# Reviewing a minibinder against rubrerythrin

The starting design is a 63-residue minibinder whose N-terminal loop and two helices lie against rubrerythrin from Rhodobacterales, or possibly one domain of that protein.

Target sequence: MSQPDQTYLAKLLLYYEEEIEGEAYFEGLARRFPDPAQHKRLMLLAQVERHAAAGVAPLVAQYALSPRSVESLTASGHEQARRAPGTWAGLLDEMNRTYPAYLAAFEALEAMGPEADQPRLRFLTGHEVAALEYLALENTGDAQSYAPLERYLASAPVLA

Starting binder: RSREFIRLVDELMEELEEEQESSGSSGSDSADSVAALYRRLLEAAENGASEAELRKVIQEFLQ

Computed backbone of the complex, before any changes:
């Protein structure tokens, strides 16, 4: 039991890459939504993805995992942004439909990971919780809907 | 954003890995190669691949 499961490590790598893609995705979306409030929220979501990736990058290095290049992941994120819904309501509808499963995936990753990795894995899960809290507030039209995103950006992994 | 199929892929991987472990042939795969397999499976599922098609991909990887 001294070496982590290969499936755990594979998913850690996959989810790390998807955070890098996710930053590029939200940056690409922000260019499509010039309304200042919408643009701000999309840029905060991009920063949240980057913050989450940074929080788990030490595990990727520790296990000597080999991410795809930043250039390739960025290109993929931009392509996904071009295909995303072109209206704010459509974008929110897509996120509301898909994000709960993303949270479940991060929680499942925590369940697979060794105890030593848990502070960083909880930090990774936390970005999806922040995104869901944002969506809940945005869905009600709360003018301060972005507050959970800013709170996450001010946080760091709680390392013992 | 292909994680909506992750549970299906996980179930298939676990099932076929257990079958392969009883035959003794799956002990050398790297996390990097398993991640690449997951990317391929999730993309295929998103594009409408059947469960049977996903199983074939996994079986070929585990050979």
């Amino acid at each position: 039991m001294s070496q982590p499961d290969q499936t755990y490590l594979a998913k850690l790598l996959l989810y790390y890459e998807e955070e890098i893609e996710g930053e590029a995705y939200f940056e690409g979306l922000a260019r499509r939504f010039p309304d200042p409030a919408q643009h701000k929220r999309l840029m905060l979501l991009a920063q949240v993805e980057r913050h989450a990736a940074a929080g788990v990058a030490p595990l990727v290095a520790q296990y000597a995992l080999s991410p795809r290049s930043v250039e390739s992941l960025t290109a993929s994120g931009h392509e996904q942004a071009r295909r995303a819904p072109g209206t704010w309501a459509g974008l929110l509808d897509e996120m509301n439909r898909t994000y709960p499963a993303y949270l479940a995936a991060f929680e499942a990753l925590e369940a697979m990971g060794p105890e030593a990795d848990q502070p960083r894995l909880r930090f990774l899960t936390g970005h999806e919780v922040a995104a869901l809290e944002y969506l809940a507030l945005e869905n009600t039209g709360d003018a301060q809907s972005y507050a959970p995103l800013e709170r996450y950006l001010a946080s760091a992994p709680v390392l013992a | 954003r292909s994680r909506e199929f992750i549970r299906l892929v996980d179930e298939l991987m676990e099932e076929l890995e257990e079958e392969q472990e009883s035959s003794g042939s799956s002990g050398s795969d790297s996390a990097d190669s398993v991640a690449a397999l997951y990317r391929r499976l999730l993309e295929a599922a998103e594009n409408g691949a059947s469960e049977a098609e996903l199983r074939k991909v996994i079986q070929e990887f585990l050979q």

In the binder's N-terminal loop, Arg1 and Arg3 reach a patch of target aromatics and glutamates around Tyr102 and Glu18. Asp10, in binder helix 1, pairs with target Lys11. Binder helix 2 runs along the target's first helix, with Asp32 and Arg39 also meeting the target loop that carries Ser66 and Arg68.

All structures and binding outcomes here come from computation, not from experiment. Each candidate makes changes to the binder and is compared with the template, the best design so far.

## 1. p.Ser30Gln and p.Tyr38Phe

Binder Ser30, in the loop before helix 2, grazes target Gln6, while Tyr38, within that helix, rests against target Lys11. The pair is predicted to weaken binding greatly. No reliable pose emerges, so there are no new contacts to inspect. Losing the tyrosine hydroxyl may matter, but so may lengthening the loop side chain.

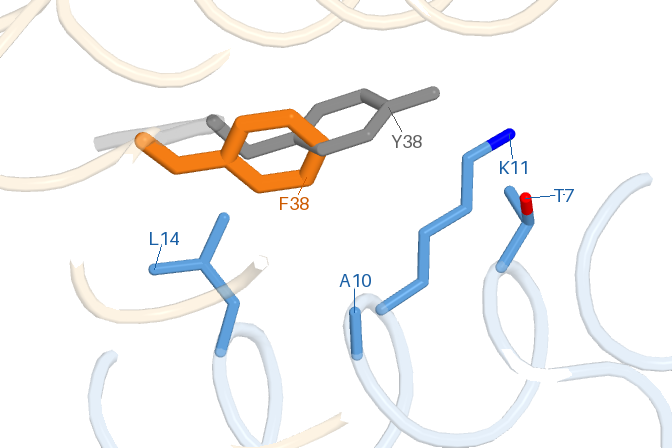
The p.Tyr38Phe site near target Thr7, Ala10, Lys11 and Leu14, with the old side chain gray, the new one orange and target residues blue. Throughout, dashed lines are the polar contacts of just the one model drawn; the discussion ignores those that don't recur across predictions.

## 2. p.Arg1Thr and p.Arg39Asp

Binder Arg1 forms a salt bridge with target Glu49 and meets target Tyr102 through packing and a backbone hydrogen bond. Arg39, in helix 2, pairs with target Glu17 and lies against the like-charged target Arg68. Predicted affinity falls steeply, and the binder's placement becomes uncertain. Neither replacement can pair with a glutamate, and Asp39 could repel one.

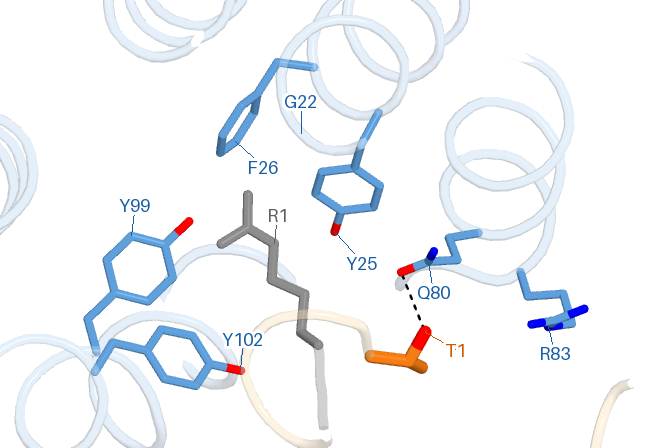
The p.Arg1Thr site, with target Tyr25, Phe26, Tyr99 and Tyr102.

## 3. p.Arg1Pro and p.Tyr38Met

These changes replace the binder arginine that meets target Glu49 and Tyr102, and the ring beside target Lys11. The calculation strongly disfavors the candidate and finds no dependable pose. Proline lacks arginine's reach and charge, and methionine lacks a flat aromatic face; either loss could be responsible.

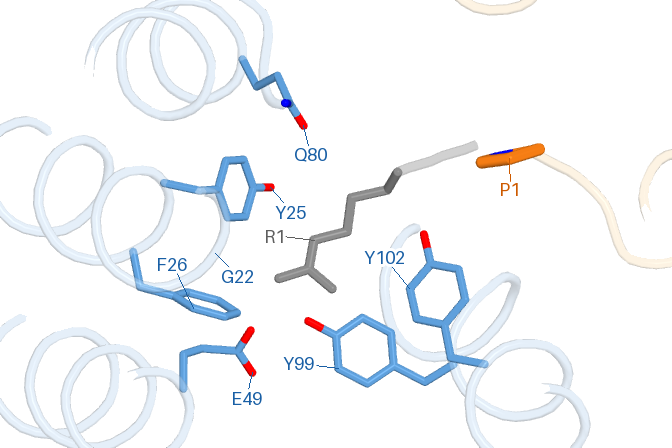
The p.Arg1Pro site, with target Tyr25, Glu49 and Tyr102.

## 4. p.Asp10Ala and p.Asp32Asn

Binder Asp10 makes the salt bridge to target Lys11. Asp32, early in helix 2, hydrogen-bonds to both the backbone and side chain of target Ser66. The modelled interaction gets much weaker, with no trustworthy binding arrangement. Both changes remove a negative charge, but their separate effects cannot be read from this result.

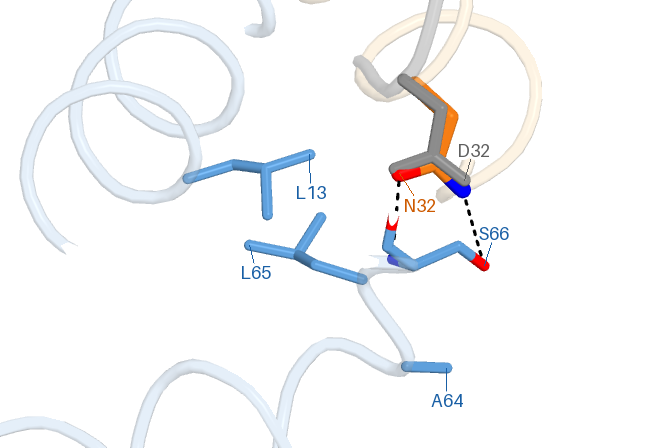
The p.Asp32Asn site, with target Leu13, Leu65 and Ser66.

## 5. p.Arg3Gly and p.Glu17Asp

Binder Arg3 lies against target Tyr15, Tyr102 and Phe106 and forms a salt bridge with target Glu18. The binder's own Glu17, in helix 1, only brushes target Thr7. This candidate is predicted to impair binding. Asp17 gains a hydrogen bond to Thr7, but Gly3 makes just glancing contact with target Ala101 and Tyr102. Having no side chain may leave the loop too flexible.

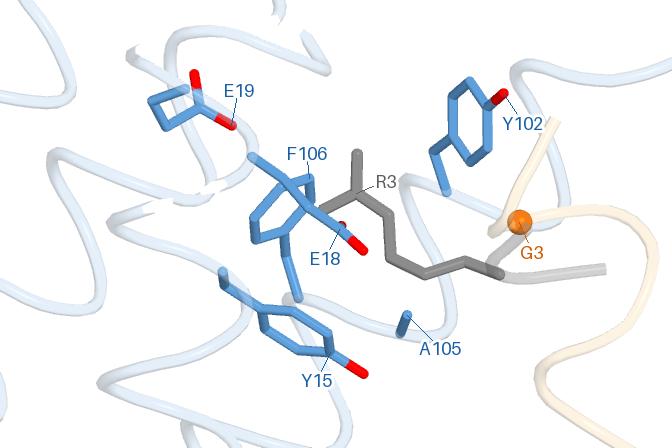
The p.Arg3Gly site, with target Tyr15, Glu18, Tyr102 and Phe106.

## 6. p.Tyr38Leu and p.Leu42Ala

Both sites lie in binder helix 2, where Tyr38 contacts target Lys11 and Leu42 skims target Leu14. Predicted affinity drops sharply, and the model cannot place the binder with confidence. Shrinking side chains on neighboring turns may strip too much nonpolar surface from this face.

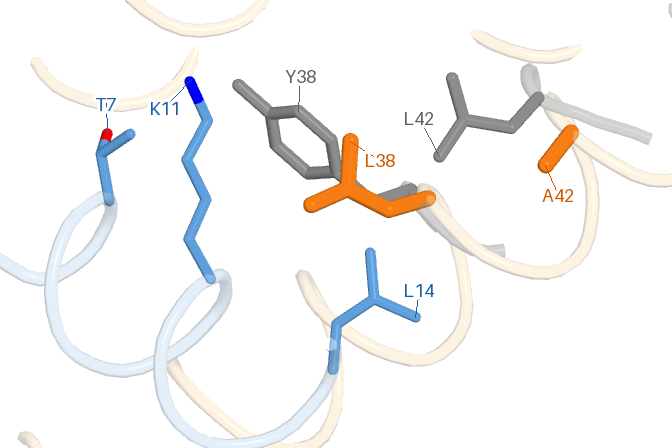
The p.Tyr38Leu and p.Leu42Ala sites, with target Thr7, Lys11 and Leu14.

## 7. p.Arg3Phe and p.Asp29Glu

Binder Arg3 spans the target's aromatic patch and pairs with target Glu18, while Asp29, in the loop between the helices, barely reaches target Gln6. Predicted binding is essentially unchanged, and the template stays. Phe3 lies against the same target residues without the salt bridge, and Glu29 remains peripheral. This suggests that the charge at position 3 is dispensable.

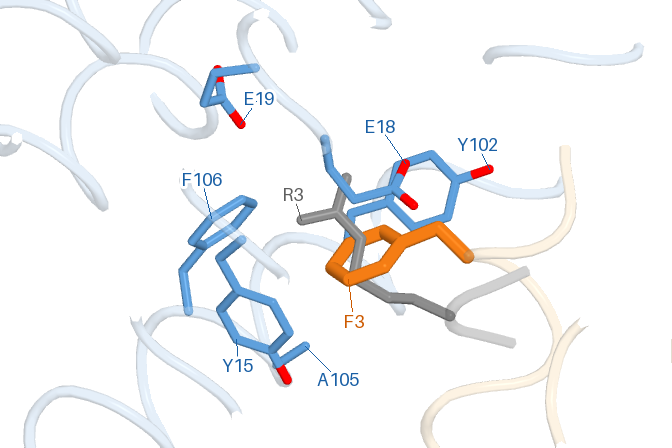
The p.Arg3Phe site, with target Tyr15, Glu18, Tyr102 and Phe106.

## 8. p.Arg3Ser and p.Asp32Gln

Here binder Arg3, which contacts target Tyr15, Glu18, Tyr102 and Phe106, is shortened, and Asp32, bonded to target Ser66, becomes longer and neutral. The modelled interaction gets stronger, and both changes enter the template.

Ser3 retains packing only with Tyr102. Gln32 still lies against Ser66 and bonds to its backbone, and binder Arg1 gains contact with target Tyr25. A small polar residue at position 3 may let the N-terminus settle better, although neither change is tested alone.

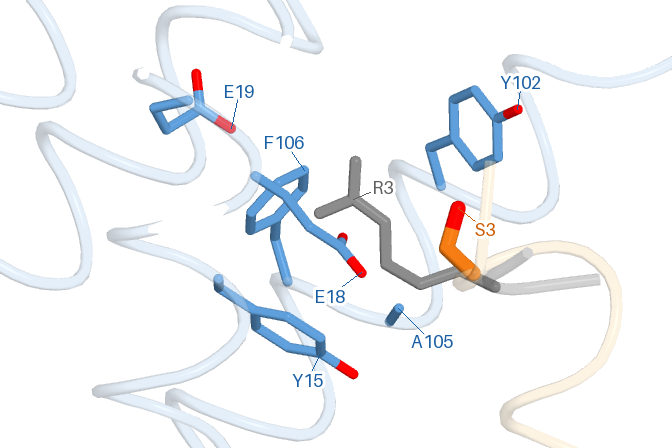
The p.Arg3Ser site, with target Tyr15, Glu18, Tyr102 and Phe106.

## 9. p.Gln32Ala and p.Tyr38Phe

In the new template, binder Gln32 bonds to the backbone of target Ser66, and Tyr38 touches target Thr7 and Lys11. The candidate is heavily disfavored by the calculation and has no credible pose. Alanine cannot offer the side-chain hydrogen bond. Phe38 also appears in candidate 1, which casts suspicion on losing the hydroxyl without isolating it.

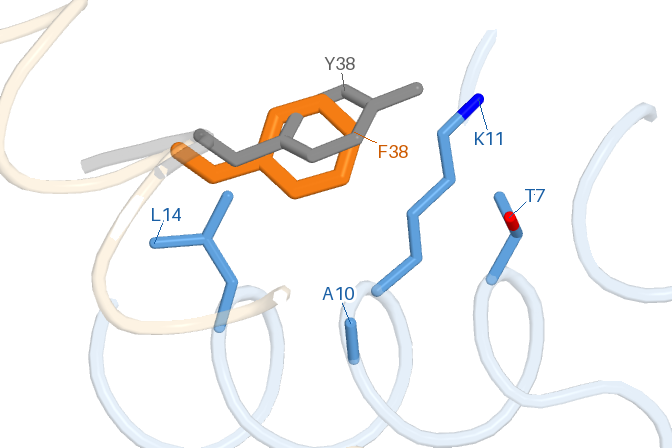
The p.Tyr38Phe site, with target Thr7, Ala10, Lys11 and Leu14.

## 10. p.Arg1Asp and p.Val34Ser

Binder Arg1 now rests against target Tyr25 and Tyr102, and Val34, in helix 2, covers target Ala10. Predicted affinity falls a long way, leaving the pose unresolved. A short acid probably suits the aromatic and acidic surroundings of position 1 poorly, and serine offers Ala10 little nonpolar surface.

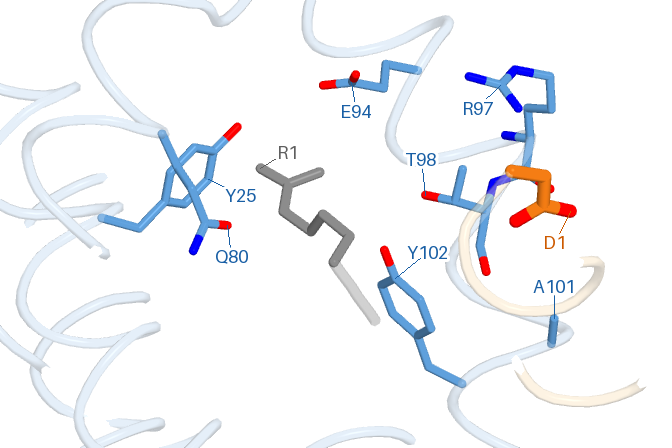
The p.Arg1Asp site, with target Tyr25, Gln80, Ala101 and Tyr102.

## 11. p.Ala31Ile and p.Arg39Tyr

Binder Ala31, in helix 2, makes a backbone hydrogen bond with target Gln6 and nestles against target Leu9. Arg39 lies by target Glu17 and Arg68. These changes are predicted to impair binding severely, and no convincing pose results. Isoleucine may crowd a close approach between helices, while tyrosine cannot maintain the Glu17 salt bridge.

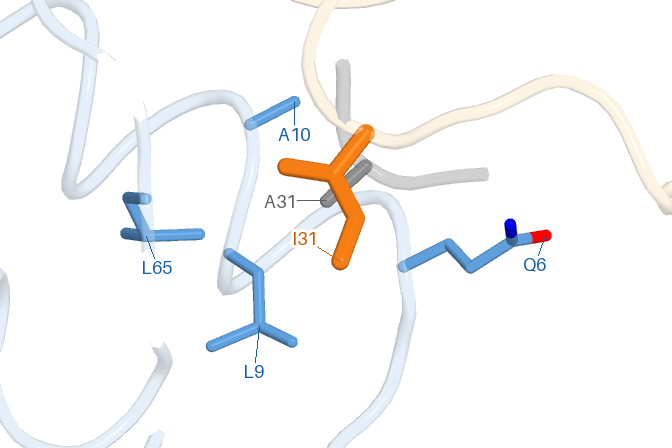
The p.Ala31Ile site, with target Gln6, Leu9, Ala10 and Leu65.

## 12. p.Ala35Gly and p.Arg39Met

Binder Ala35 sits against target Ala10, one helical turn from Arg39 and its salt bridge to target Glu17. The modelled interaction becomes far weaker, and the binder's position is uncertain. Glycine may destabilize the helix. Methionine is long but uncharged, so removing the like charge beside target Arg68 may not repay the lost salt bridge.

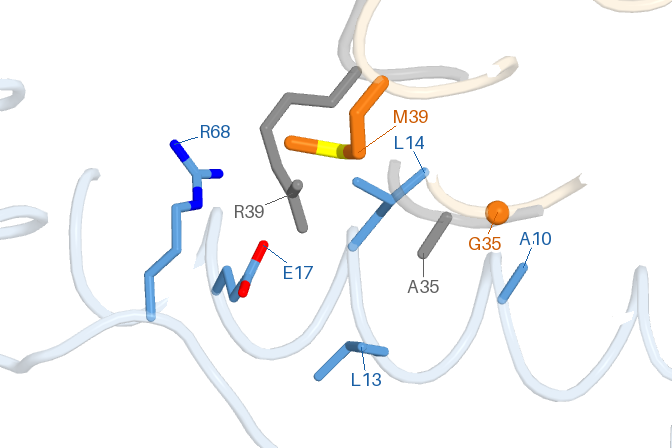
The p.Arg39Met and p.Ala35Gly sites, with target Ala10, Glu17 and Arg68.

## 13. p.Asp10Val and p.Val34Ile

Binder Asp10 pairs with target Lys11, and Val34 contacts target Ala10. The combination is predicted to weaken binding. Ile34 reaches target Gln6 as well as Ala10, but Val10 finds no consistent partner and the pose shifts. Binder Arg1 loses target Tyr25 and Tyr102, and binder Ser2 loses its hydrogen bond to target Glu18. The cost may lie in this loosened N-terminus.

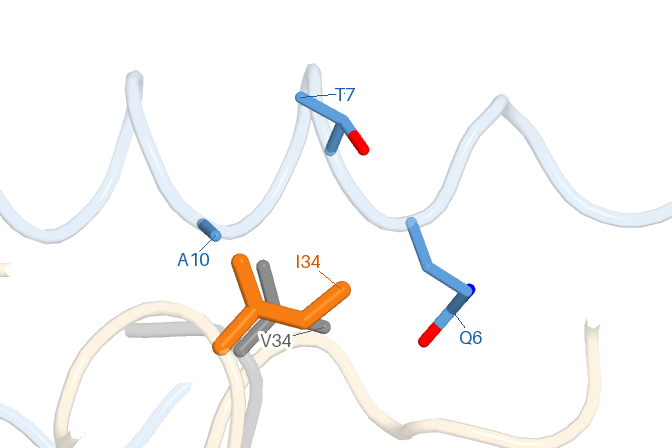
The p.Val34Ile site, with target Gln6, Thr7 and Ala10.

## 14. p.Ser3Gly and p.Gln32Asn

Binder Ser3 touches target Tyr102, while Gln32 bonds to the backbone of target Ser66. Predicted affinity falls. Asn32 keeps that bond, adds one to the Ser66 side chain and contacts target Leu65. However, Gly3 only grazes target Ala101, and binder Arg1 loses target Tyr25. As in candidate 5, glycine may make the loop too mobile.

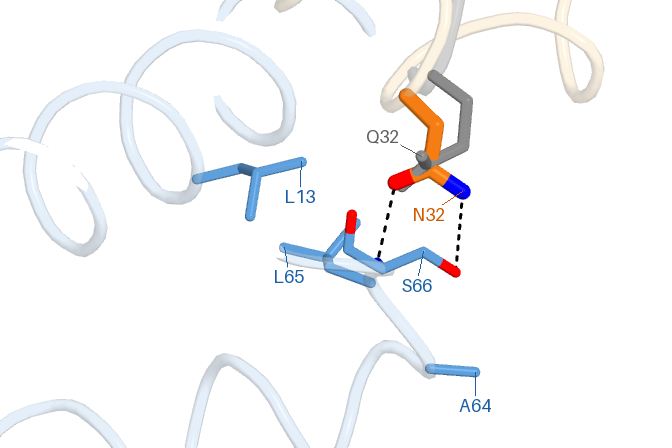
The p.Gln32Asn site, with target Leu13, Leu65 and Ser66.

## 15. p.Gln32Asn and p.Val34Lys

These helix 2 changes affect the binder's contacts with target Ser66 and Ala10, respectively. The calculation disfavors the pair. Asn32 again bonds to both the backbone and side chain of Ser66, and Lys34 still lies against Ala10, so the local contacts do not explain the result. Farther away, binder Arg1 again loses target Tyr25.

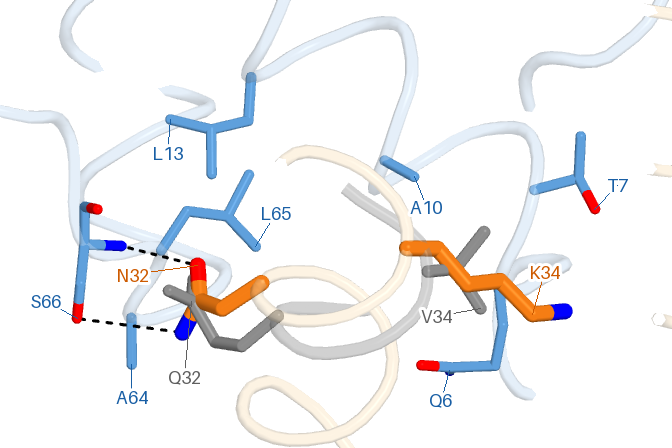
The p.Gln32Asn and p.Val34Lys sites, with target Gln6, Ala10 and Ser66.

## 16. p.Ser3Val and p.Ala31Ile

Branched side chains replace binder Ser3, beside target Tyr102, and Ala31, beside target Gln6 and Leu9. The modelled interaction gets much weaker. Val3 contacts target Ala101, and Ile31 meets target Leu9, Ala10 and Leu65 in a shifted pose.

Binder Glu17 gains a hydrogen bond to target Thr7 but approaches the like-charged target Asp5. Binder Arg1 loses target Tyr25, and the bonds from binder Ser2 and Gln32 to target Glu18 and Ser66 disappear. Bulk at position 31 may push the binder out of register, consistent with candidate 11.

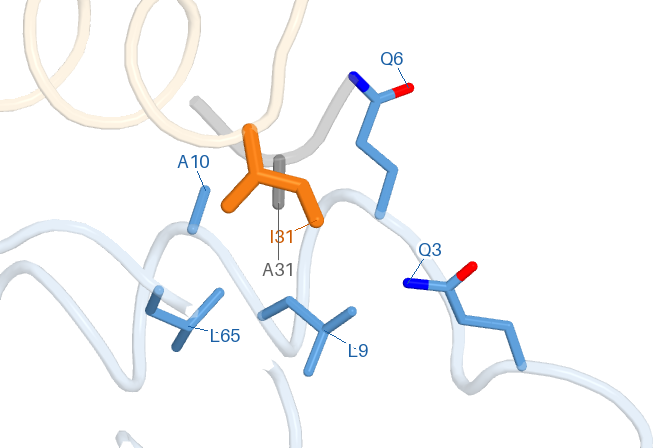
The p.Ala31Ile site, with target Gln6, Leu9, Ala10 and Leu65.

## 17. p.Ser2Gln and p.Val34Ile

Binder Ser2, in the N-terminal loop, hydrogen-bonds to target Glu18, and Val34 covers target Ala10. Predicted affinity rises, and both changes are carried forward.

Gln2 lies against target Glu18, Tyr102 and Phe106 and makes a backbone hydrogen bond with Tyr102, which binder Arg1 no longer packs against. Ile34 and binder Ala31 both gain packing with target Gln6. Glutamine's reach may secure the loop, while the different outcome of candidate 13 suggests that Ile34's value depends on its company.

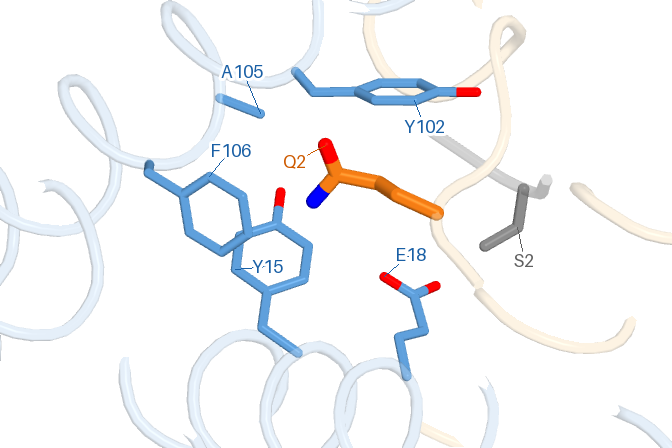
The p.Ser2Gln site, with target Tyr15, Glu18, Tyr102 and Phe106.

## 18. p.Ile6Thr and p.Asp10Val

In binder helix 1, Ile6 rests against target Tyr15 and Asp10 pairs with target Lys11. The changes are predicted to improve binding, and both join the template.

Thr6 lies against target Glu18 and hydrogen-bonds to it, while Val10 only brushes target Lys11, Leu14 and Tyr15. Binder Arg1 gains target Phe26 and Tyr99 and a backbone hydrogen bond with target Glu49. Some packing disappears, between binder Gln2, Gln32 and Ala35 and target Glu18, Ser66 and Ala10, respectively. The new hydroxyl and better-seated Arg1 plausibly outweigh these losses and that of the salt bridge.

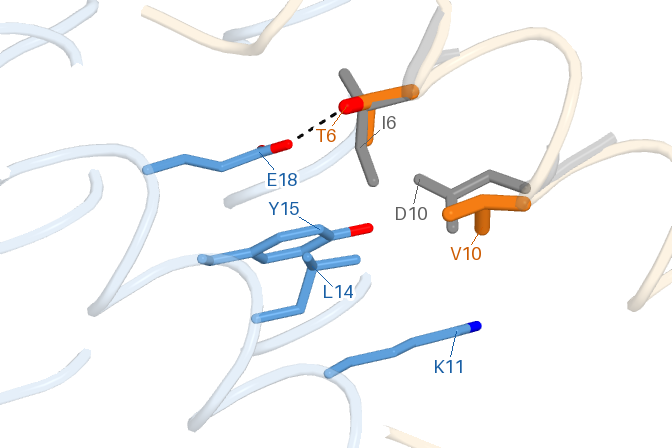
The p.Ile6Thr and p.Asp10Val sites, with target Lys11, Leu14, Tyr15 and Glu18.

## What the predictions favor

Candidate 18 is the best design overall, with a confidently modelled interface and predicted binding far stronger than at the start. It carries p.Ser2Gln, p.Arg3Ser, p.Ile6Thr, p.Asp10Val, p.Asp32Gln and p.Val34Ile.

Final binder: RQSEFTRLVVELMEELEEEQESSGSSGSDSAQSIAALYRRLLEAAENGASEAELRKVIQEFLQ

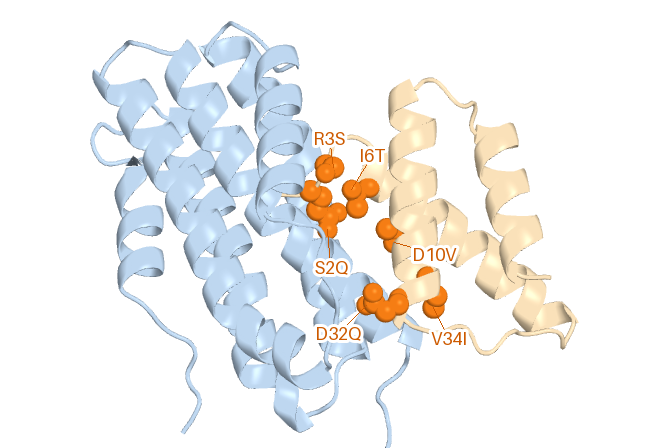
The whole final complex, with the target pale blue, the binder pale orange and side chains that differ from the start as orange spheres.

Because every change comes paired, these preferences are inferences. At the binder's N-terminus, the predictions favor a long, positive Arg1, which in the final model lies among target Tyr25, Phe26 and Tyr99 and hydrogen-bonds to target Gln80. They favor Gln2 against target Tyr102, followed by small hydroxyl side chains: Ser3 bonds to target Glu18 and Glu21, and Thr6 to Glu18. Binder Arg7 bonds to target Tyr15, and binder Glu14 pairs with target Lys11, perhaps making Asp10 expendable. Neither Arg7 nor Glu14 is varied here.

Along binder helix 2, the predictions favor small Ala31 and nonpolar Ile34 against target Gln6 and Ala10, Tyr38 against target Leu14, and positive Arg39 for target Glu17, despite nearby target Arg68. Gln32 is retained, although it is not among the final model's main contacts.

The calculation disfavors every candidate that replaces binder Arg1, Tyr38 or Arg39. It also argues against glycine at position 3 or 35, bulk at 31, asparagine or alanine at 32, and serine or lysine at 34. Above all, it disfavors extra local contacts that come with a displaced N-terminal loop.